Fitting a nanobody to a LytTR-type domain

How does a binder grip a surface where charged and greasy side chains sit side by side? The target, an HTH LytTR-type domain-containing protein from Spirosomataceae, poses this problem with a strand carrying arginine, isoleucines and lysine beside a helix. Polar groups that give up water need new partners, while nonpolar groups need a matching shape.

Target sequence: MHKLRKNEPNEIIYLKADSNYTIFEFTNGEKDISGFTLKHHQEKPELKGFLRVNRAYLLNPKYIDRIIKQDSTFDIRLSDGTKTKVSRRRLQTIIPRAEKYSLFG

Starting nanobody (VHH) sequence: QVQLQESGGGLVQAGGSLRLSCAVSGITFSAADMYWYRQAPGKQRELVAIIKVDGSTKYADSAKGRFTISRDNTKNTVYLQMDNLKPEDTAVYYCNAFVKIIEYWGQGTQVTVSS

Computed backbone of the complex, before any changes:
Amino acid sequence: MHKLRKNEPNEIIYLKADSNYTIFEFTNGEKDISGFTLKHHQEKPELKGFLRVNRAYLLNPKYIDRIIKQDSTFDIRLSDGTKTKVSRRRLQTIIPRAEKYSLFG
Amino acid sequence: QVQLQESGGGLVQAGGSLRLSCAVSGITFSAADMYWYRQAPGKQRELVAIIKVDGSTKYADSAKGRFTISRDNTKNTVYLQMDNLKPEDTAVYYCNAFVKIIEYWGQGTQVTVSS
Repeated sequence: MHKLRKNEPNEIIYLKADSNYTIFEFTNGEKDISGFTLKHHQEKPELKGFLRVNRAYLLNPKYIDRIIKQDSTFDIRLSDGTKTKVSRRRLQTIIPRAEKYSLFG
Repeated sequence: QVQLQESGGGLVQAGGSLRLSCAVSGITFSAADMYWYRQAPGKQRELVAIIKVDGSTKYADSAKGRFTISRDNTKNTVYLQMDNLKPEDTAVYYCNAFVKIIEYWGQGTQVTVSS
């Protein structure tokens, strides 16, 4: 089980469900693997501000680069170039949270 | 609900000119950075020109000196004036808007430059 240090959530770009595991992707390119589900991590107080955007991804809104609307679909692009799909319904919550960080880079 | 509608494409002789327009609705146009991209058959989409909210502009090397991007915030429209057109400018030209973290794409307009 991955145990978070006090300031470590600021270093996490996203958590990803991968089979029976959760992968943590960090800003420095390192990865950690947890035997707990994405839902389990989503409920931790340290990750309270993270956004569940689909079944596979729990994102740190600090690292959302942009939202891309093309035709009827929406993608979120993260600071590391990773893209993942998001429903129009979930965007109502995501946009204000992501905009908070866009003014600072 | 958001729409970017390009127009003004067509067939033109080499050396000729075209003016592309992109009418924008459903967003606050005056707060949007506006872009023109193009995509030739079999090639990746490439940036052509940028006009930012503050009116500043940037151009790809292939467009410098021949293309001029401009905007009219009263008509919610961005323009691309293309002069001295060459066959290699043949492509679908796409309007793109970026505002408040969201990127929007138009459907494109075909420009064909005959030799």

Every structure here is computed, and every binding verdict is a prediction drawn from a modelled interface, not a measurement. Numbering runs sequentially along each chain, with no antibody scheme. Target residues are always labelled as such, and all others are the binder's.

The starting design, our first lead, uses its CDR3 loop. F98 lies against target R66. I101 touches target R66, A98 and E99 and forms a backbone hydrogen bond with target I67, while I102 meets target I67 and I95. E103 makes a salt bridge with target R66, touches target I68 and pairs its backbone with target I67 and K69. Y104 rests on target K69.

1. If I101->L were adopted, would it be worth keeping? Prediction: No, modelled binding declines. Isoleucine spans the target's strand and helix, whereas the leucine design has no reliable pose. The two side chains are isomers, which suggests that the position of the branch matters in this version of the loop.

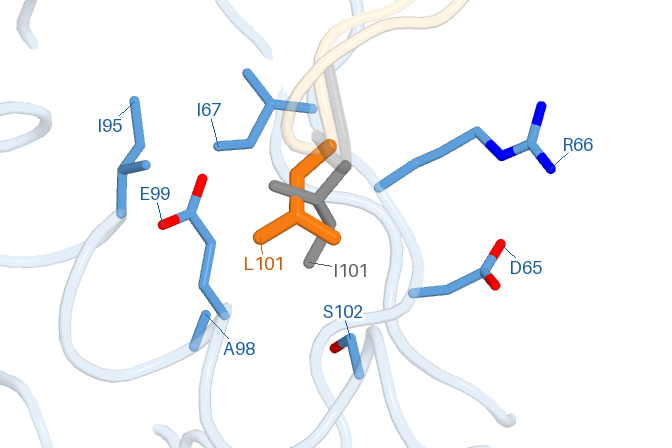
I101->L near target R66, I67, A98 and E99, with the old side chain gray, the new one orange and target residues blue. Each close-up shows one of several predicted models, with close polar atoms joined by dashes; the text counts only contacts that most of the models share.

2. Should F98->S + E103->A be considered a gain-of-binding design? Prediction: No, it is expected to lose a great deal of binding. Both original side chains contact target R66. Their replacements are much smaller, alanine cannot form a salt bridge, and no dependable pose emerges. Either change, or both, could be responsible.

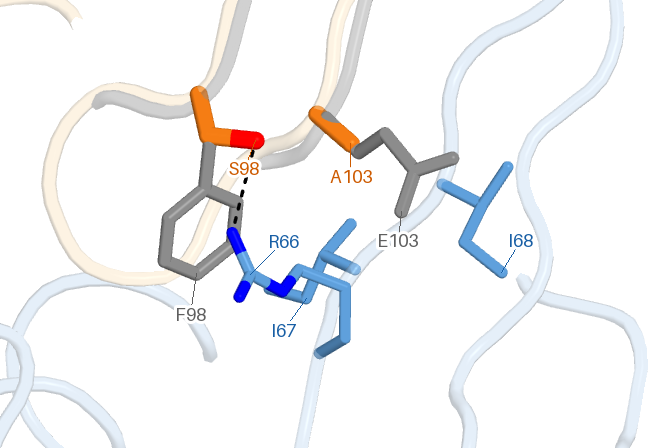
F98->S + E103->A with target R66, I67 and I68.

3. With F98->W, would the binder hold the target more firmly? Prediction: No, far less firmly in the model. Phenylalanine fits against target R66, but with tryptophan the binder's placement becomes uncertain. The larger double ring may be too bulky for that spot.

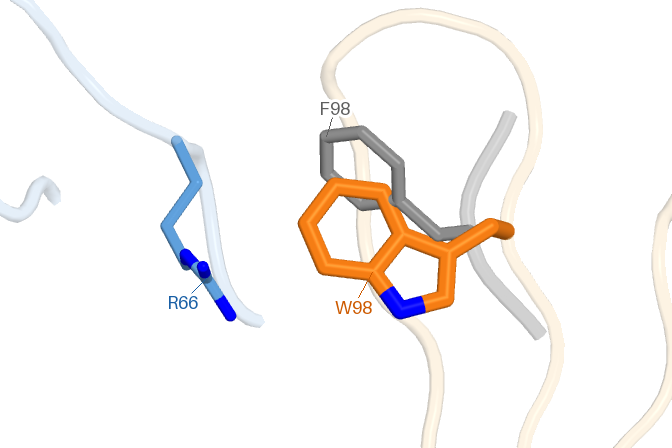
F98->W beside target R66.

4. Would E103->D be likely to compromise the binder's hold? Prediction: Yes, a severe loss is expected. Aspartate keeps the negative charge but is one carbon shorter, and the design finds no convincing pose. Glutamate's length may be what lets it reach target R66 while its backbone stays paired with the strand.

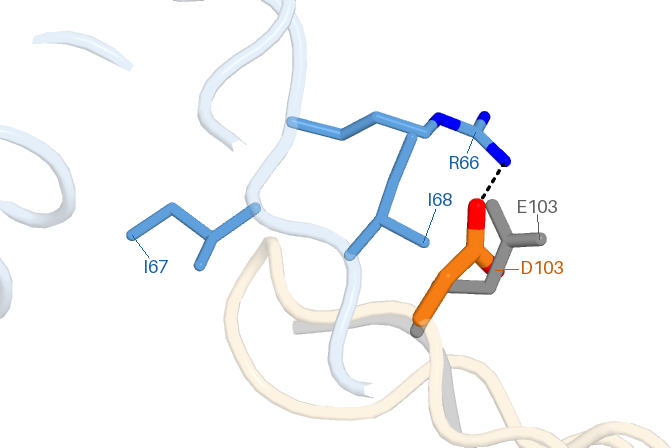
E103->D with target R66, I67 and I68.

5. What happens to binding when the binder carries F98->I? Prediction: Computed binding improves. Isoleucine still lies against target R66, and framework residue W105 gains a backbone hydrogen bond with target K69. A compact nonpolar side chain may let the chains pair over a longer stretch. This design becomes the current lead.

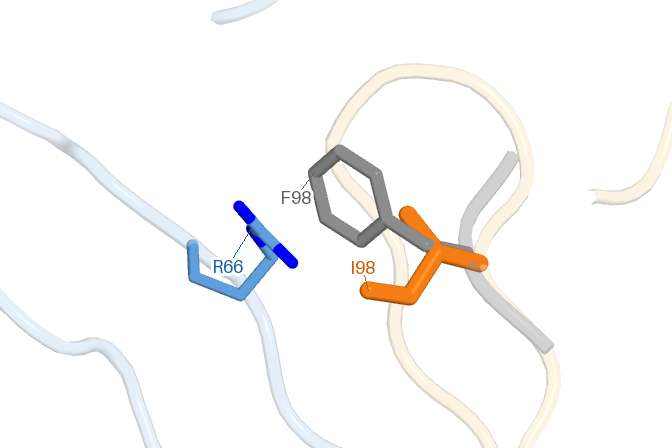
F98->I beside target R66.

6. If I101->L were adopted alongside I98, would it be worth keeping? Prediction: No, modelled binding declines sharply. In the current lead, I101 bonds to the backbone of target I67 and touches target A98 and E99. Leucine again leaves the pose unresolved, so the change at position 98 does not appear to make room for it.

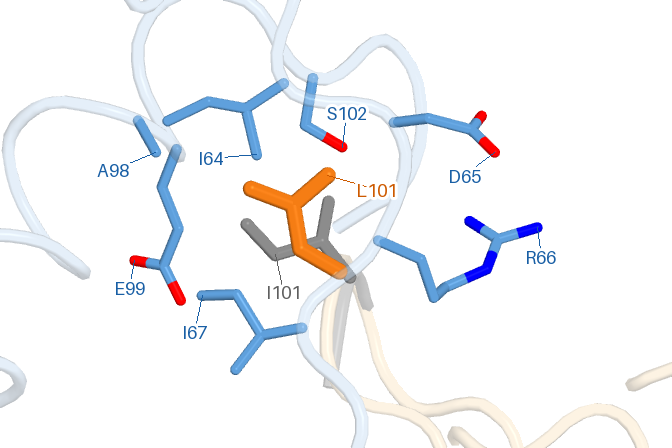
I101->L near target I64, I67, A98 and E99.

7. Should I101->V count as a gain-of-binding change? Prediction: No, it is expected to lose binding. Valine keeps isoleucine's branching with one carbon fewer. It retains the backbone bond and both helix contacts, and also leans on target I67, so the contacts do not explain the decline.

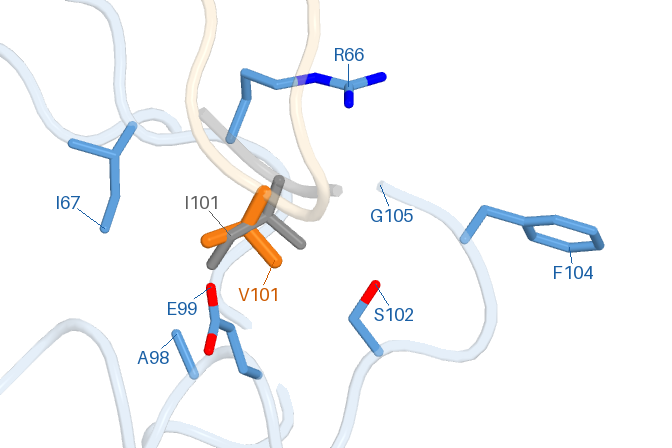
I101->V near target I67, A98 and E99.

8. Given K100->Y + I101->E, would the binder hold on more firmly? Prediction: No, the computed hold is far weaker. K100 touches target E99 in the current lead, as does I101, but the new design cannot be placed reliably. Glutamate would bring a negative charge close to that acidic residue, a plausible penalty that cannot be separated from the tyrosine's effect.

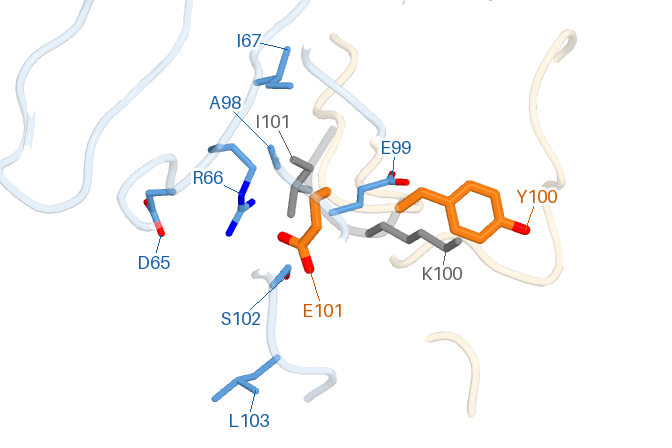
K100->Y + I101->E laid onto the earlier design's pose, near target R66, I67, A98 and E99.

9. Would Y104->V be likely to compromise the hold? Prediction: Unlikely, as modelled binding stays about the same. Valine rests on target K69 as tyrosine does. Framework residue V2 gains a backbone hydrogen bond to that lysine, I102 shifts from target I95 to target I67, and I101 loses its helix contacts. Gains and losses may cancel, and the current lead stands.

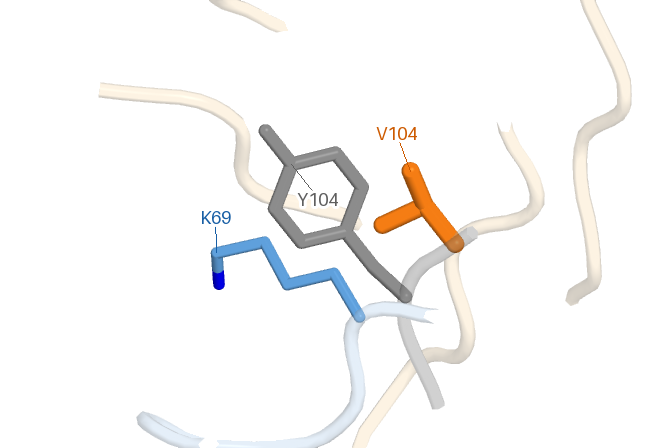
Y104->V beside target K69.

10. What happens to binding with E103->P? Prediction: Computed binding deteriorates badly. Glutamate supplies a salt bridge to target R66 and backbone bonds to target I67 and K69. Proline has neither a charge nor a backbone NH to donate, which probably explains why no trustworthy pose remains.

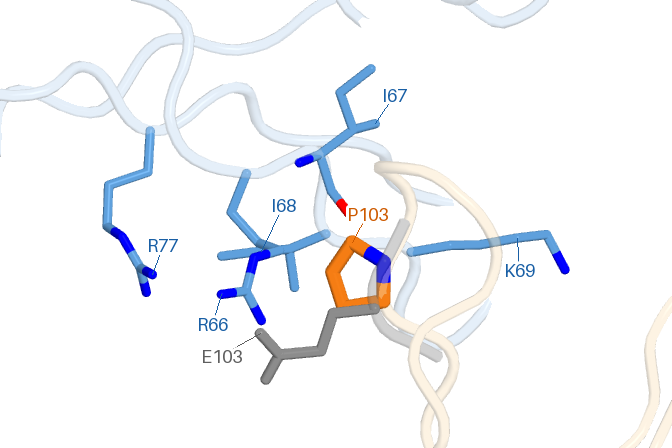
E103->P laid onto the earlier design's pose, with target R66, I67, I68 and K69.

11. If D33->R were adopted, would it be worth keeping? Prediction: Not especially, since modelled binding barely changes. This CDR1 aspartate has no consistent contact with the target. Arginine puts a positive charge near target R66, though any repulsion may be softened by water or side-chain movement. The change is not carried forward.

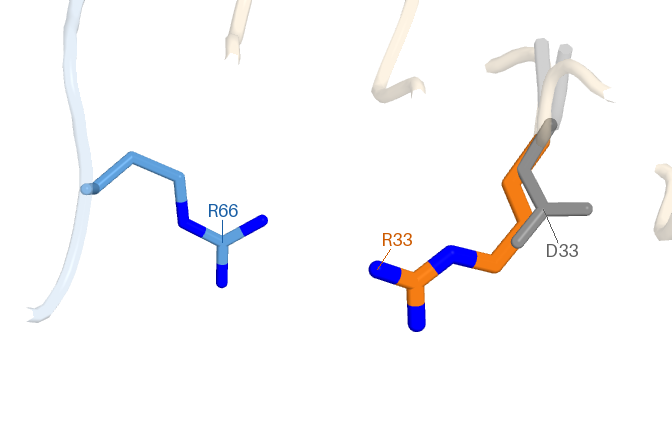
D33->R near target R66.

12. Should K100->R be considered a gain-of-binding change? Prediction: No, its expected effect is neutral. Arginine keeps lysine's contact with target E99, adds a salt bridge to it and reaches target L103. Surface ion pairs often barely repay the cost of shedding water, which may apply here. The current lead keeps its lysine.

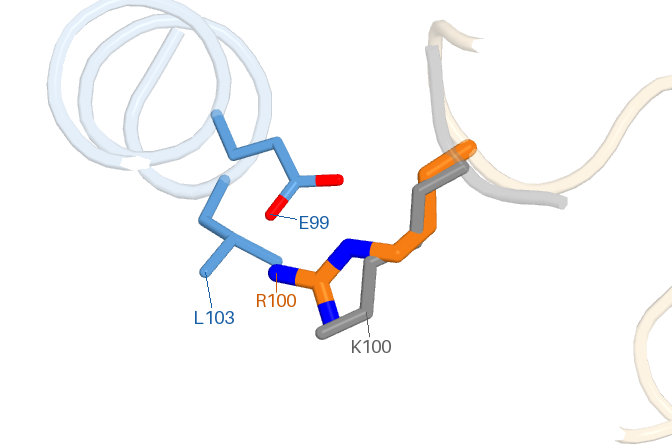
K100->R with target E99 and L103.

13. With I102->L + Y104->V, would the binder hold the target more firmly? Prediction: Yes, more firmly in the model. Position 102 trades target I95 for target I67 and F104, both nonpolar partners suited to leucine. V104 stays on target K69, which V2 now touches and hydrogen-bonds through its backbone. Because Y104->V alone is neutral, the leucine seems to make the difference, perhaps with the valine's help. Both changes enter the current lead.

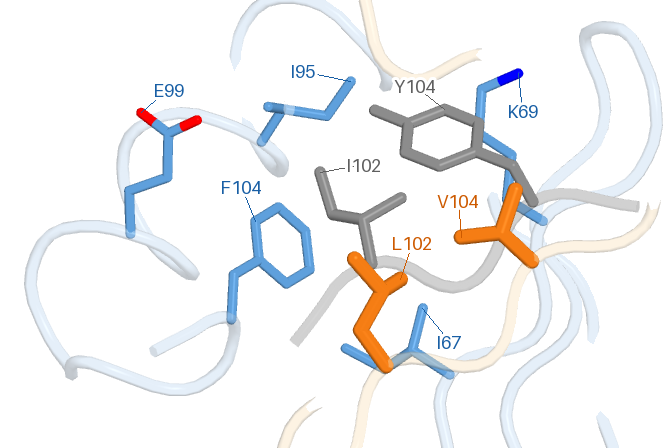
I102->L + Y104->V with target I67, K69, I95 and F104.

14. Would K100->G be likely to compromise the hold? Prediction: Unlikely, as the hold is expected to tighten. Lysine touches the target's terminal G105, whereas glycine makes a backbone hydrogen bond to target R66. V2 also reaches target F74, and T28 in CDR1 gains hydrogen bonds to target E99. Glycine allows backbone angles that other residues resist, which may let the loop settle differently. This design becomes the current lead.

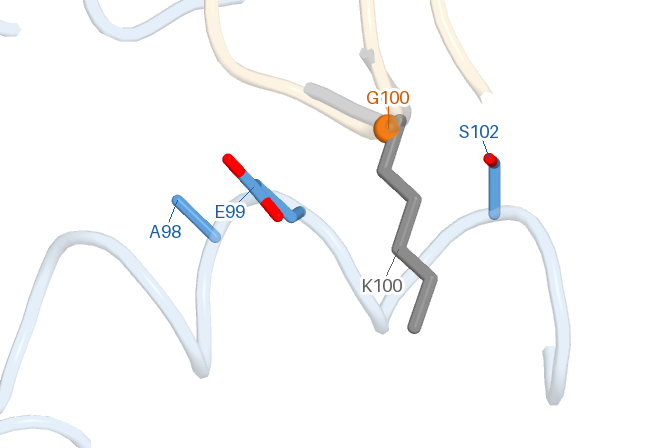
K100->G, with the old binder laid onto the new pose, near target A98, E99 and S102.

15. What happens to binding when the binder carries I98->V + G100->S? Prediction: Computed binding falls steeply. Valine only grazes target R66, and serine gives up glycine's bond to it for faint contact with target E99 and S102. The T28 bonds and the V2 contact with target F74 also disappear. Reduced packing, a stiffer loop or both could be the cause.

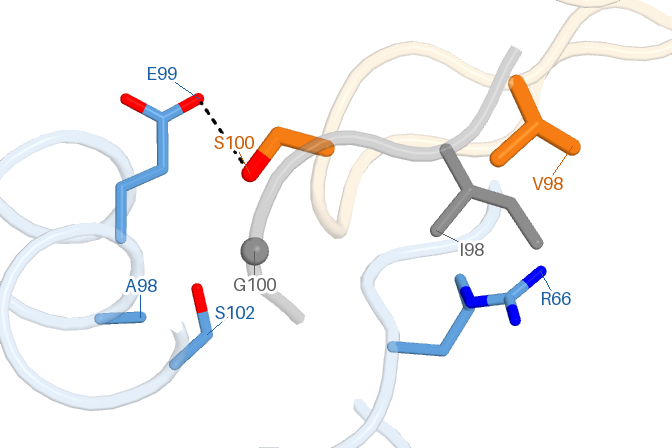
I98->V + G100->S with target R66, A98, E99 and S102.

16. If I101->L were adopted in the current lead, would it be worth keeping? Prediction: Not especially, as modelled binding hardly moves. I101 now sits among target I64, I67, A98 and Y101, with backbone bonds to target I67 and A98. Leucine keeps all of this except the packing against target I67. The reshaped interface seems more forgiving of leucine than the earlier ones, but isoleucine stays.

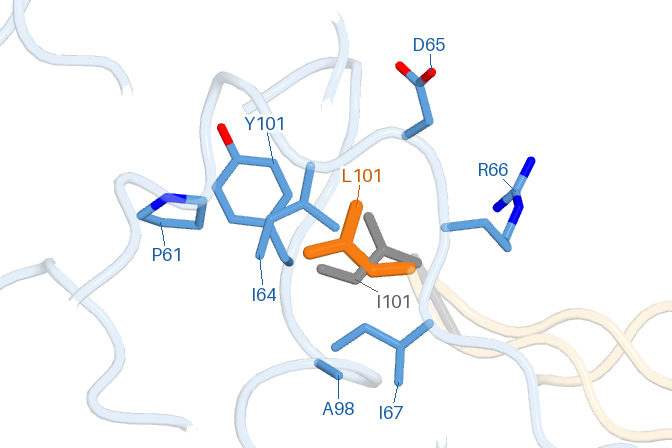
I101->L among target I64, I67, A98 and Y101.

The best design overall is design 14, which carries F98->I + K100->G + I102->L + Y104->V. It is predicted to bind far better than the start, and its interface is modelled with confidence.

Final sequence: QVQLQESGGGLVQAGGSLRLSCAVSGITFSAADMYWYRQAPGKQRELVAIIKVDGSTKYADSAKGRFTISRDNTKNTVYLQMDNLKPEDTAVYYCNAIVGILEVWGQGTQVTVSS

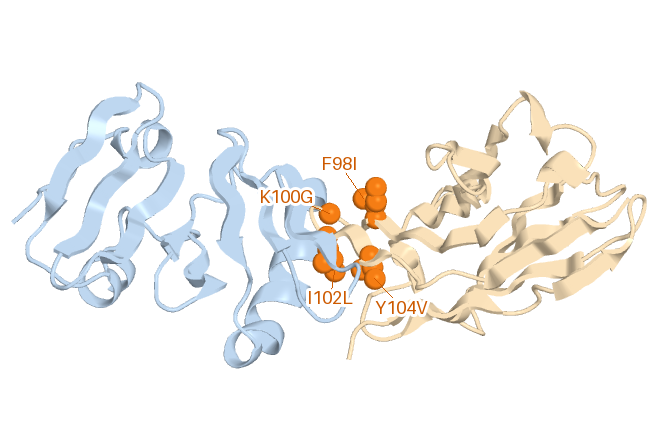
The whole final complex, with the target pale blue, the binder pale orange and side chains that differ from the start as orange spheres.

What does this target want from a binder? The predictions favor a backbone that pairs with target I67 and K69, here through positions 101, 103 and 105. They favor glutamate at 103 to reach target R66, isoleucine at 98 to lie against the same arginine, and glycine at 100. Nonpolar side chains complete the fit: isoleucine at 101 between strand and helix, leucine at 102 against target I67 and F74 in the final pose, and valine at 104 on target K69. V2 and T28 add support from outside CDR3.

The predictions argue against tryptophan at 98, aspartate or proline at 103, and valine at 101, where leucine is neutral at best. Serine or valine at 98, tyrosine or serine at 100, glutamate at 101 and alanine at 103 all deserve caution, though each appears only in a paired change. Arginine at 33 or 100 brings no predicted gain, even when it adds a salt bridge.